The target is a DUF2922 domain-containing protein from Eubacteriales.

Target sequence: MAKSLIMVFQNEAGKNVSISIPNVKDEITENDVKVVMQNIIEKNIFTSTGGDLITIMSAQVVNRDVQELSVR

Starting nanobody, numbered sequentially along the chain: EVQLVESGGGQVETGGSLRLSCQASGSISSILLMAWFRQRPGKEREFVATILTGGDETTYGSSVKGRFTISRDNAKSTVYLQMNSLKPEDTAVYYCYALGLRSDSWGQGTQVTVSS

Structure prediction before any mutation:
């Protein structure tokens, strides 16, 4: 079952930047994600055209189920 | 707990190439991304490149984009940094970094020296 963690930040220019991590298998808690997002900001792990990521905006976990249909 | 071991550093002339390796061990299934940082003489540690563990997405610092390539070999639990067209300003200690859901880890660092 494919599960994605989507984290949304705001950069120095006020624009939203999304980072999506696919195939997360562990149990995910809100506190875990908050710490991850804080580390991303503090370590300056990502760059954007509008500057560094400076604000945590939102996060979500997306489950996607795929049913293959027999069309052949 | 994740342990990171870097290798592949050394001395090279301007315009040359090196490939750094970072092997992860321990609780590697919890790693969300791996990255390379560097610390140039007299400077703070700065971001070089990152790769997401669950996909192919990569991001590069502006000073290395086009010259450096990050990649991984999941079978070996190893992340690589291919450094081409090296310049004296690339001289630094390069650190491997792993960010997990509940912890992060740093490698010991490997020295890269680019002579003019």
């Amino acid at each position: 079952m494919a599960k994605s963690l989507i984290m949304v930040f705001q950069n120095e220019a006020g624009k939203n930047v999304s980072i999506s991590i696919p195939n997360v298998k562990d149990e995910i808690t809100e506190n875990d994600v908050k710490v991850v997002m804080q580390n991303i900001i503090e370590k300056n792990i990502f760059t954007s055209t509008g500057g560094d990521l400076i604000t945590i905006m939102s996060a979500q976990v997306v489950n996607r189920d795929v049913q293959e249909l027999s069309v052949r | 707990e994740v342990q990171l071991v870097e290798s592949g550093g050394g001395q090279v002339e301007t315009g040359g190439s090196l490939r750094l390796s970072c092997q992860a061990s321990g609780s590697i299934s919890s790693i969300l991304l791996m990255a390379w940082f560097r610390q140039r003489p007299g400077k703070e540690r700065e971001f070089v490149a990152t790769i997401l563990t669950g996909g192919d997405e990569t991001t590069y610092g502006s000073s290395v984009k086009g010259r450096f390539t990050i990649s991984r070999d999941n079978a070996k639990s190893t992340v690589y940094l291919q450094m081409n067209s090296l310049k004296p300003e690339d001289t630094a200690v390069y650190y491997c970094y792993a960010l997990g859901l509940r912890s992060d880890s740093w490698g010991q660092g490997t020295q890269v020296t680019v002579s003019s």

All structures and changes in binding described here are computational predictions, not experimental observations.

## Trial 1: E57T + L101V

In the binder's CDR2, Glu57 only grazes target Ser20, while Leu101 in CDR3 rests against target Ile28 and Asp32. The predicted effect is neutral, and the starting design remains the running best. Thr57 finds no steady partner, and Val101 keeps target Asp32 while trading Ile28 for Asp26. Binder Thr50 gains a hydrogen bond to the backbone of target Ile45, without a net benefit.

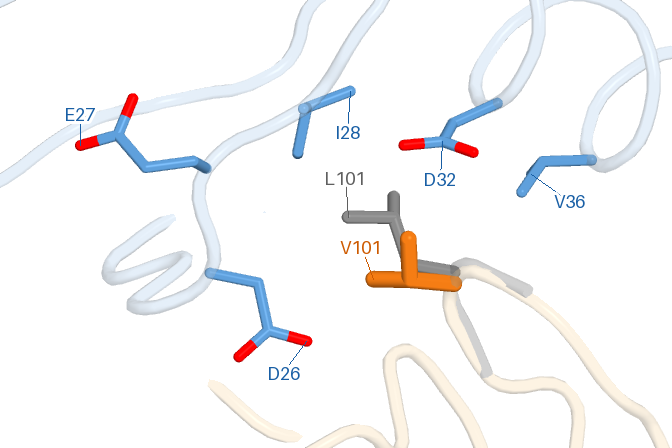
L101V near target Asp26, Ile28 and Asp32, with the old side chain gray, the new one orange and target residues blue. These views use one predicted model apiece and draw its polar contacts as dashes; the text goes by what most predictions agree on, which may be fewer bonds.

## Trial 2: G54M + G55I

Both glycines lie in CDR2: Gly54 hydrogen-bonds through its backbone to target Asn23, and Gly55 brushes target Pro22. The modelled interface deteriorates. Both new side chains meet Pro22, and Met54 also lies against Asn23, but binder Leu32 loses target Val24 and binder Leu52 loses target Ile21. The added bulk may shift the loop at the expense of existing hydrophobic contacts.

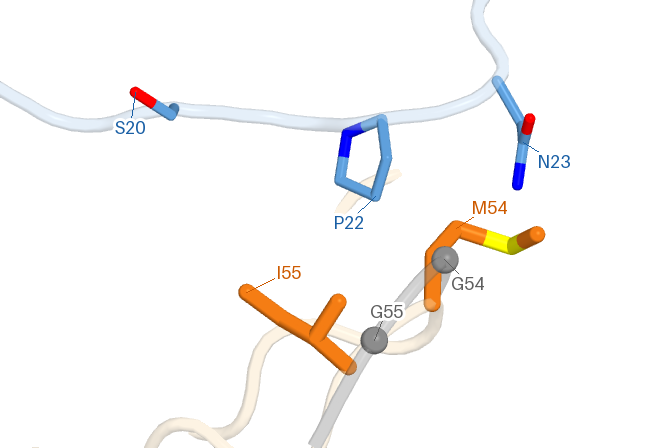
G54M + G55I beside target Ser20, Pro22 and Asn23.

## Trial 3: G100T + L101W

In CDR3, Gly100 skims target Val36 and Leu101 contacts target Ile28 and Asp32. This pair is inferior by the score. Thr100 adds little, whereas Trp101 reaches further, to target Leu5, Val33 and Val36. However, binder Leu32 and Leu99 lose hydrophobic contacts, and binder Arg102 loses its hydrogen bond to the backbone of target Glu27. Fitting the large ring probably displaces its neighbors.

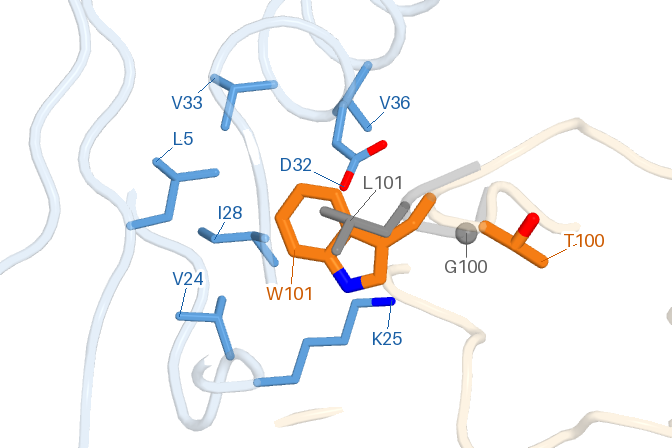
G100T + L101W among target Leu5, Ile28, Asp32, Val33 and Val36.

## Trial 4: G54E + Y97H

Gly54 has a backbone hydrogen bond to target Asn23, and Tyr97 in CDR3 lies against target Lys43 and Ile45. The edits are predicted to stabilize the complex and become part of the running best. Glu54 rests on target Pro22 and Asn23, while His97 gives up Ile45 but hydrogen-bonds to Lys43. Binder Arg102 gains a salt bridge to target Asp26, and binder Thr50 bonds to the Ile45 backbone. The added polar pairing may help, though this trial cannot separate the edits.

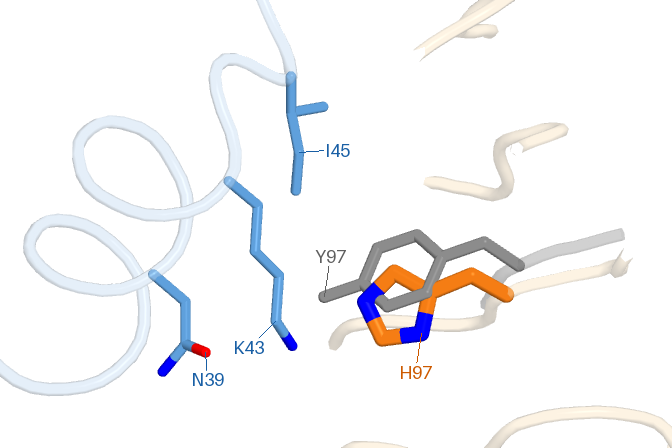
Y97H beside target Asn39, Lys43 and Ile45.

## Trial 5: L52K + E54V

Leu52 in CDR2 nestles against target Ile19, Ile21 and Phe46, and Glu54 against target Pro22 and Asn23. The predicted effect is strongly negative. No reliable binding arrangement emerges, so new contacts cannot be assigned. Putting a charged lysine into a hydrophobic patch is a plausible cause, although losing the glutamate may contribute.

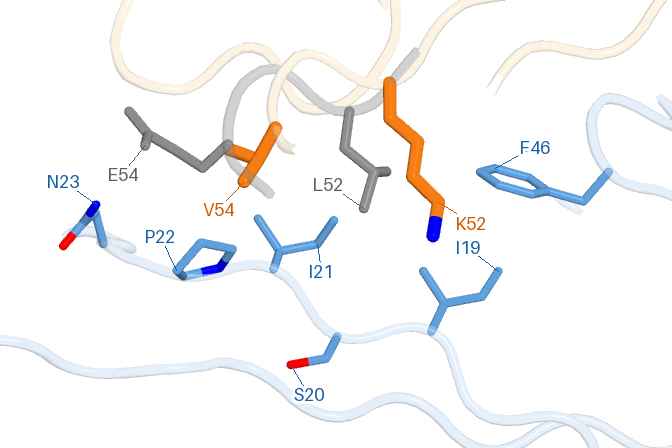
L52K + E54V with target Ile19, Ile21, Pro22, Asn23 and Phe46.

## Trial 6: L32I + D104R

Leu32 in CDR1 touches target Ile21, Val24 and Val36, while Asp104 in CDR3 forms a salt bridge with target Lys43. The modelled interface deteriorates sharply. Ile32 retains only Ile21, and Arg104 merely grazes the target helix around Asn39. Isoleucine branches closer to the backbone and may fit poorly here, while arginine brings a like charge toward Lys43. Either could account for the loss.

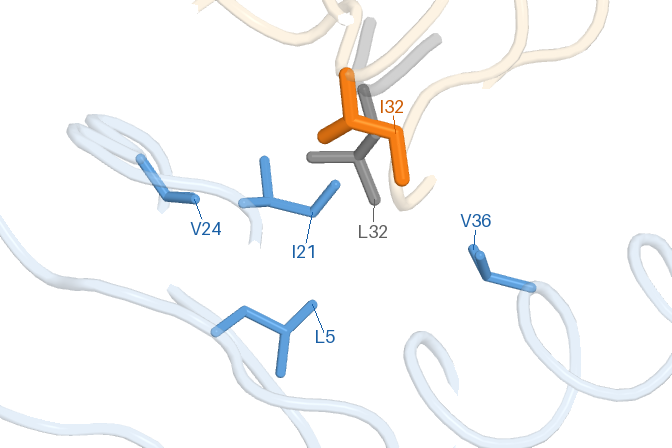
L32I near target Leu5, Ile21, Val24 and Val36.

## Trial 7: L101P

In the running best, Leu101 leans on target Asp32. Proline is predicted to destabilize the complex. It touches target Ile28 and Val36 as well as Asp32, but binder Arg102 loses its salt bridge to target Asp26, and binder Leu32 and Leu52 lose target Val24 and Ile19, respectively. The rigid ring may reshape CDR3 unfavorably.

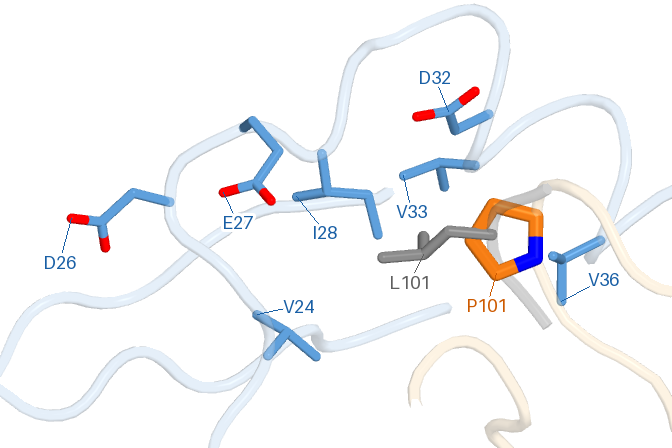
L101P near target Asp26, Ile28, Asp32 and Val36.

## Trial 8: L101V

Valine is tried again, this time alone, in place of the leucine that touches target Asp32. The result is inferior by the score. Val101 contacts target Ile28 and Asp32, yet the Arg102 salt bridge to target Asp26 and the Leu32 contact with target Val24 again disappear. Leucine may help position these binder residues. The starting design lacked that salt bridge, which could explain why the edit was tolerated in trial 1.

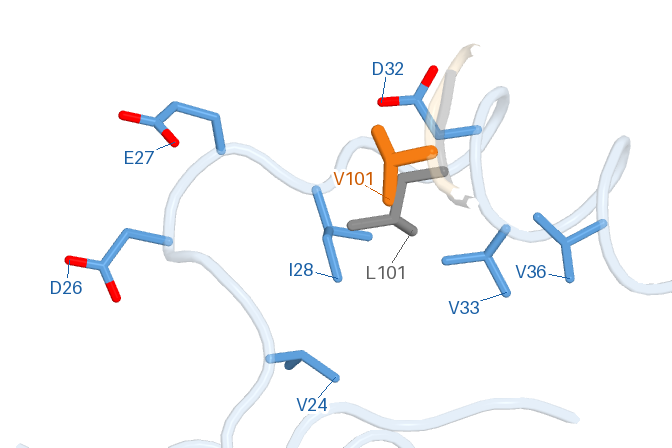
L101V near target Val24, Asp26, Ile28 and Asp32.

## Trial 9: H97W + D104T

Both CDR3 residues engage target Lys43, His97 through a hydrogen bond and Asp104 through a salt bridge. The modelled interface improves, and both edits are carried forward. Trp97 spreads across target Asn39, Lys43 and Ile45, while Thr104 only brushes Asn39. Binder Leu99 regains target Ile40, although binder Leu33 and Leu52 lose some contacts. Broad aromatic packing on the helix may outweigh the lost polar bonds, but neither edit is tested alone.

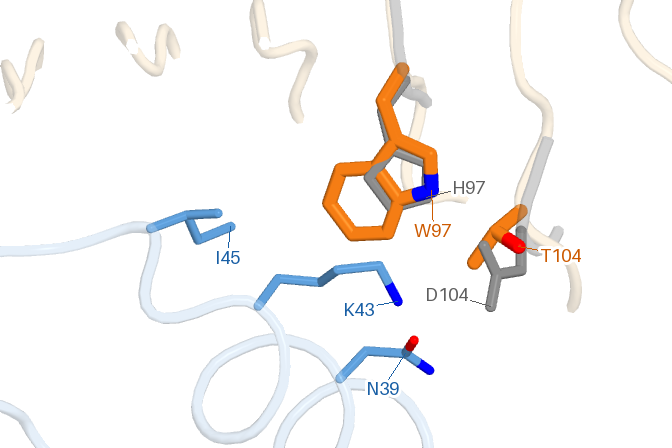
H97W + D104T beside target Asn39, Lys43 and Ile45.

## Trial 10: L33N + L52W

Leu33 in CDR1 lies against target Ile45 and Phe46, and Leu52 also touches Phe46. This combination is far inferior by the score. The prediction cannot place the binder with confidence. Asparagine brings a polar group to a hydrophobic surface and tryptophan may crowd it, so both are plausible causes.

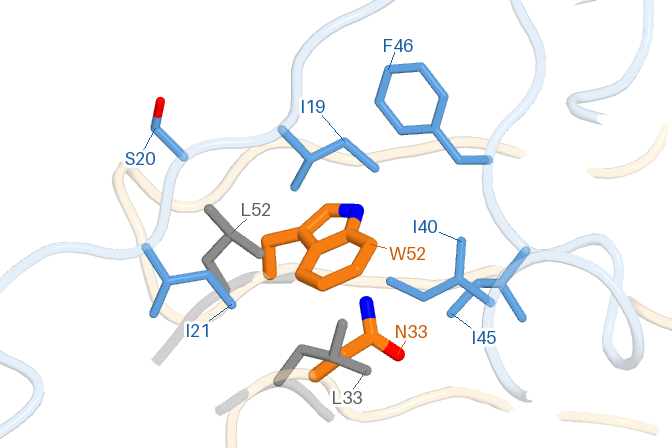
L33N + L52W with target Ile21, Ile40, Ile45 and Phe46.

## Trial 11: S30N + T50D

Ser30 in CDR1 grazes target Asp26. Thr50 in CDR2 hydrogen-bonds to the backbone of target Ile45 and sits against Ile45 and Phe46. The pair is predicted to destabilize the complex severely. Asn30 hydrogen-bonds to target Asp26 and the Lys25 backbone, but Asp50 hardly meets its former partners, and binder Thr59 loses target Thr47. Aspartate probably suits this nonpolar spot poorly, and it lacks threonine's hydroxyl donor.

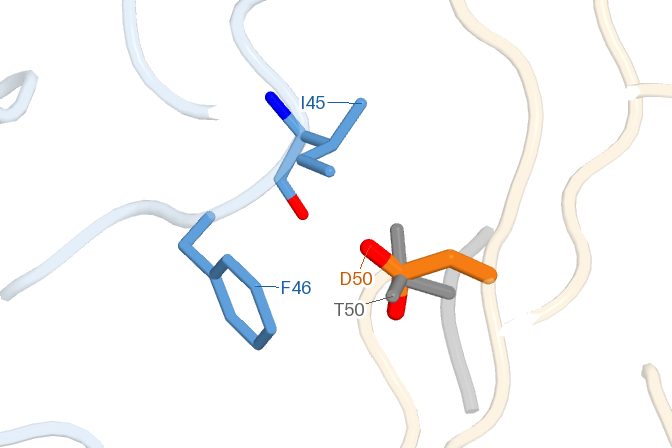
T50D beside target Ile45 and Phe46.

## Trial 12: T50V + L52F

Thr50 holds the backbone of target Ile45 and shares target Phe46 with Leu52. The predicted effect is markedly negative. Phe52 reaches target Ile19, Ile21 and Phe46, but Val50 keeps only Phe46, and binder Thr59 again loses target Thr47. Valine has threonine's shape without its hydroxyl, so both failed replacements at position 50 suggest that the hydrogen bond matters. Crowding by Phe52 remains another possibility.

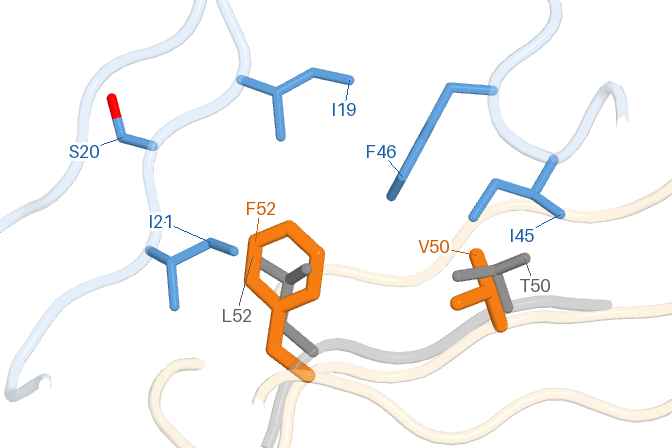
T50V + L52F near target Ile19, Ile21, Ile45 and Phe46.

## Trial 13: T59H

Thr59 in CDR2 rests against target Phe46 and Thr47. Histidine is superior by the score and joins the running best. It preserves that packing and hydrogen-bonds to both the backbone and the side chain of Thr47. Its longer reach and polar ring nitrogens probably secure this target loop without disturbing other contacts.

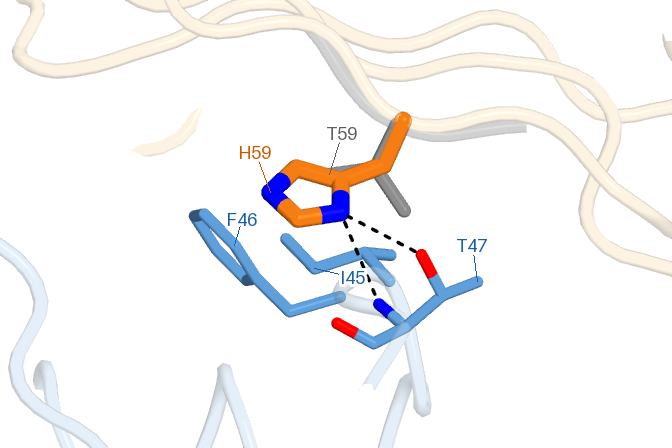
T59H beside target Ile45, Phe46 and Thr47.

## Trial 14: G55N

Gly55 makes only glancing contact with target Pro22. With asparagine there, the modelled interface deteriorates. Asn55 settles against Pro22, but binder Thr50, His59 and Leu99 lose packing on target Ile45, Thr47 and Ile40, respectively. Together with trial 2, this suggests that the loop needs glycine's small size or backbone freedom.

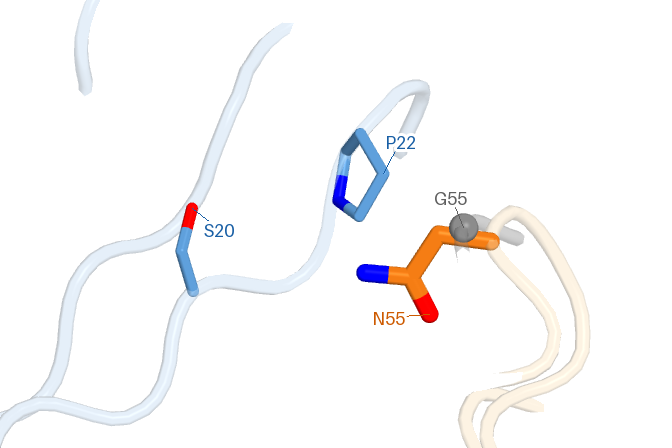
G55N near target Ser20 and Pro22.

## Trial 15: T53S + G100M

Thr53 in CDR2 has no steady target partner, and Gly100 just skims target Val36. The design is about level by the score, so neither edit is kept. Ser53 and Met100 engage the target no more than their predecessors. Binder Glu54 gains a salt bridge to target Lys25 while binder Arg102 loses its bridge to target Asp26, and some packing is lost. These shifts may roughly cancel.

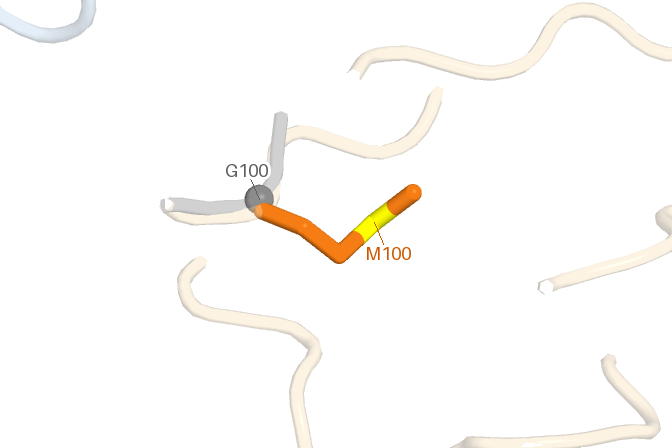
G100M, with no target residue close enough to be drawn.

## Trial 16: E54G

Glu54 now lies against target Pro22 and Asn23 and hydrogen-bonds to Asn23. Restoring the original glycine has a negative predicted effect. Gly54 only brushes Pro22, binder Thr50 loses its bond to the target Ile45 backbone, and binder His59 loses packing on target Thr47. This isolates a benefit of glutamate, whose mix of packing and hydrogen bonding probably steadies CDR2.

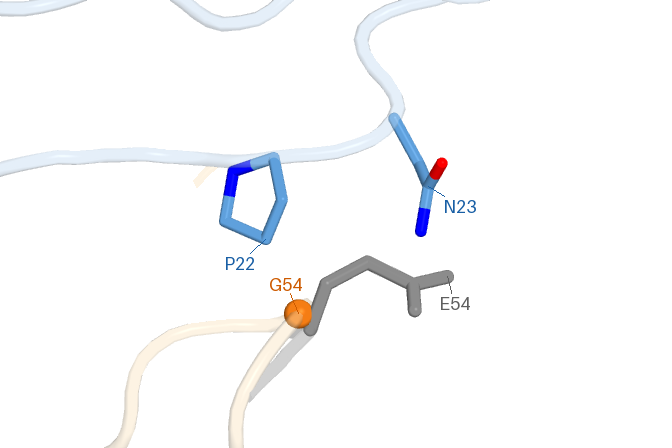
E54G beside target Pro22 and Asn23.

## Trial 17: T53S + T104E

Thr53 has no lasting target contact, and Thr104 grazes target Asn39. The modelled interface is essentially no better or worse, and the running best stands. Ser53 brushes target Ile21, while Glu104 hydrogen-bonds to target Asn39 and forms a salt bridge with Lys43. Binder Leu99 loses target Ile40. The new polar bonds may only repay that loss and the cost of shedding water.

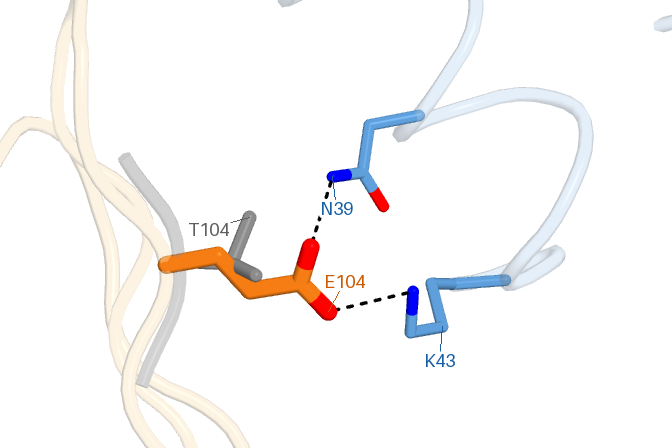
T104E beside target Asn39 and Lys43.

## Trial 18: L52I

Leu52 touches target Phe46. The predicted effect of isoleucine is neutral, so leucine stays. Ile52 keeps Phe46 and adds target Ile21, which suggests that an aliphatic side chain of the same size serves about equally well.

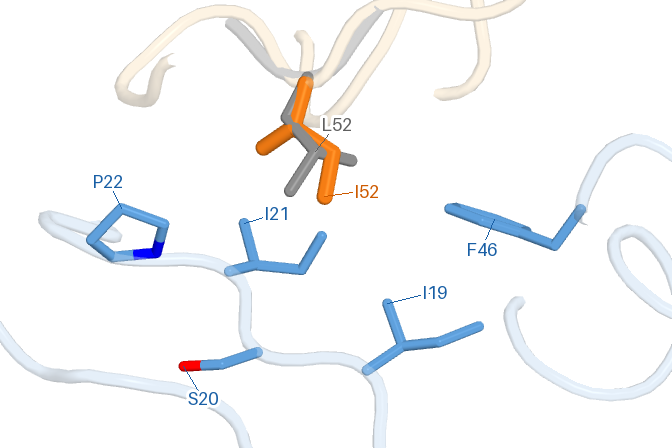
L52I near target Ile19, Ile21 and Phe46.

## Final design

The overall best is the design from trial 13, which is far superior to the start by the score and has a confidently predicted interface. Its net edits are G54E + T59H + Y97W + D104T.

Final sequence: EVQLVESGGGQVETGGSLRLSCQASGSISSILLMAWFRQRPGKEREFVATILTEGDETHYGSSVKGRFTISRDNAKSTVYLQMNSLKPEDTAVYYCWALGLRSTSWGQGTQVTVSS

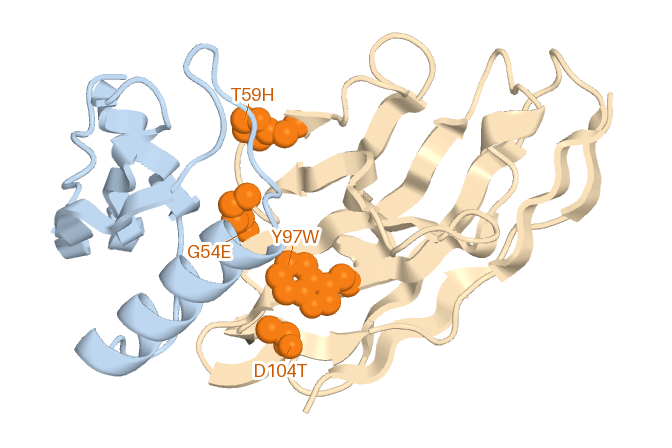
The whole final complex, with the target pale blue, the binder pale orange and side chains that differ from the start as orange spheres.

## What the target wants

The predictions favor hydrophobic cover for the target's Lys43 to Phe46 stretch, supplied by binder Leu33, Leu52 and Trp97 and the framework residues Phe37, Phe47 and Trp106. Binder Leu32 covers target Ile21 and Val36, and binder Leu99 covers target Asn39 and Ile40. Position 52 accepts leucine or isoleucine.

The favored polar anchors are binder Thr50 to the target Ile45 backbone, His59 to target Thr47, Glu54 to target Asn23, and Arg102 to target Asp26, Asp32 and the Glu27 backbone. A salt bridge from binder position 104 to target Lys43 appears optional.

The predictions also favor keeping binder Gly55 and Leu101. On evidence from paired edits only, they argue against charged or aromatic residues at binder position 52, asparagine at 33, isoleucine at 32, arginine at 104 and losing the hydroxyl at 50. Extra contacts at an edited position often bring no predicted gain when neighboring residues lose theirs.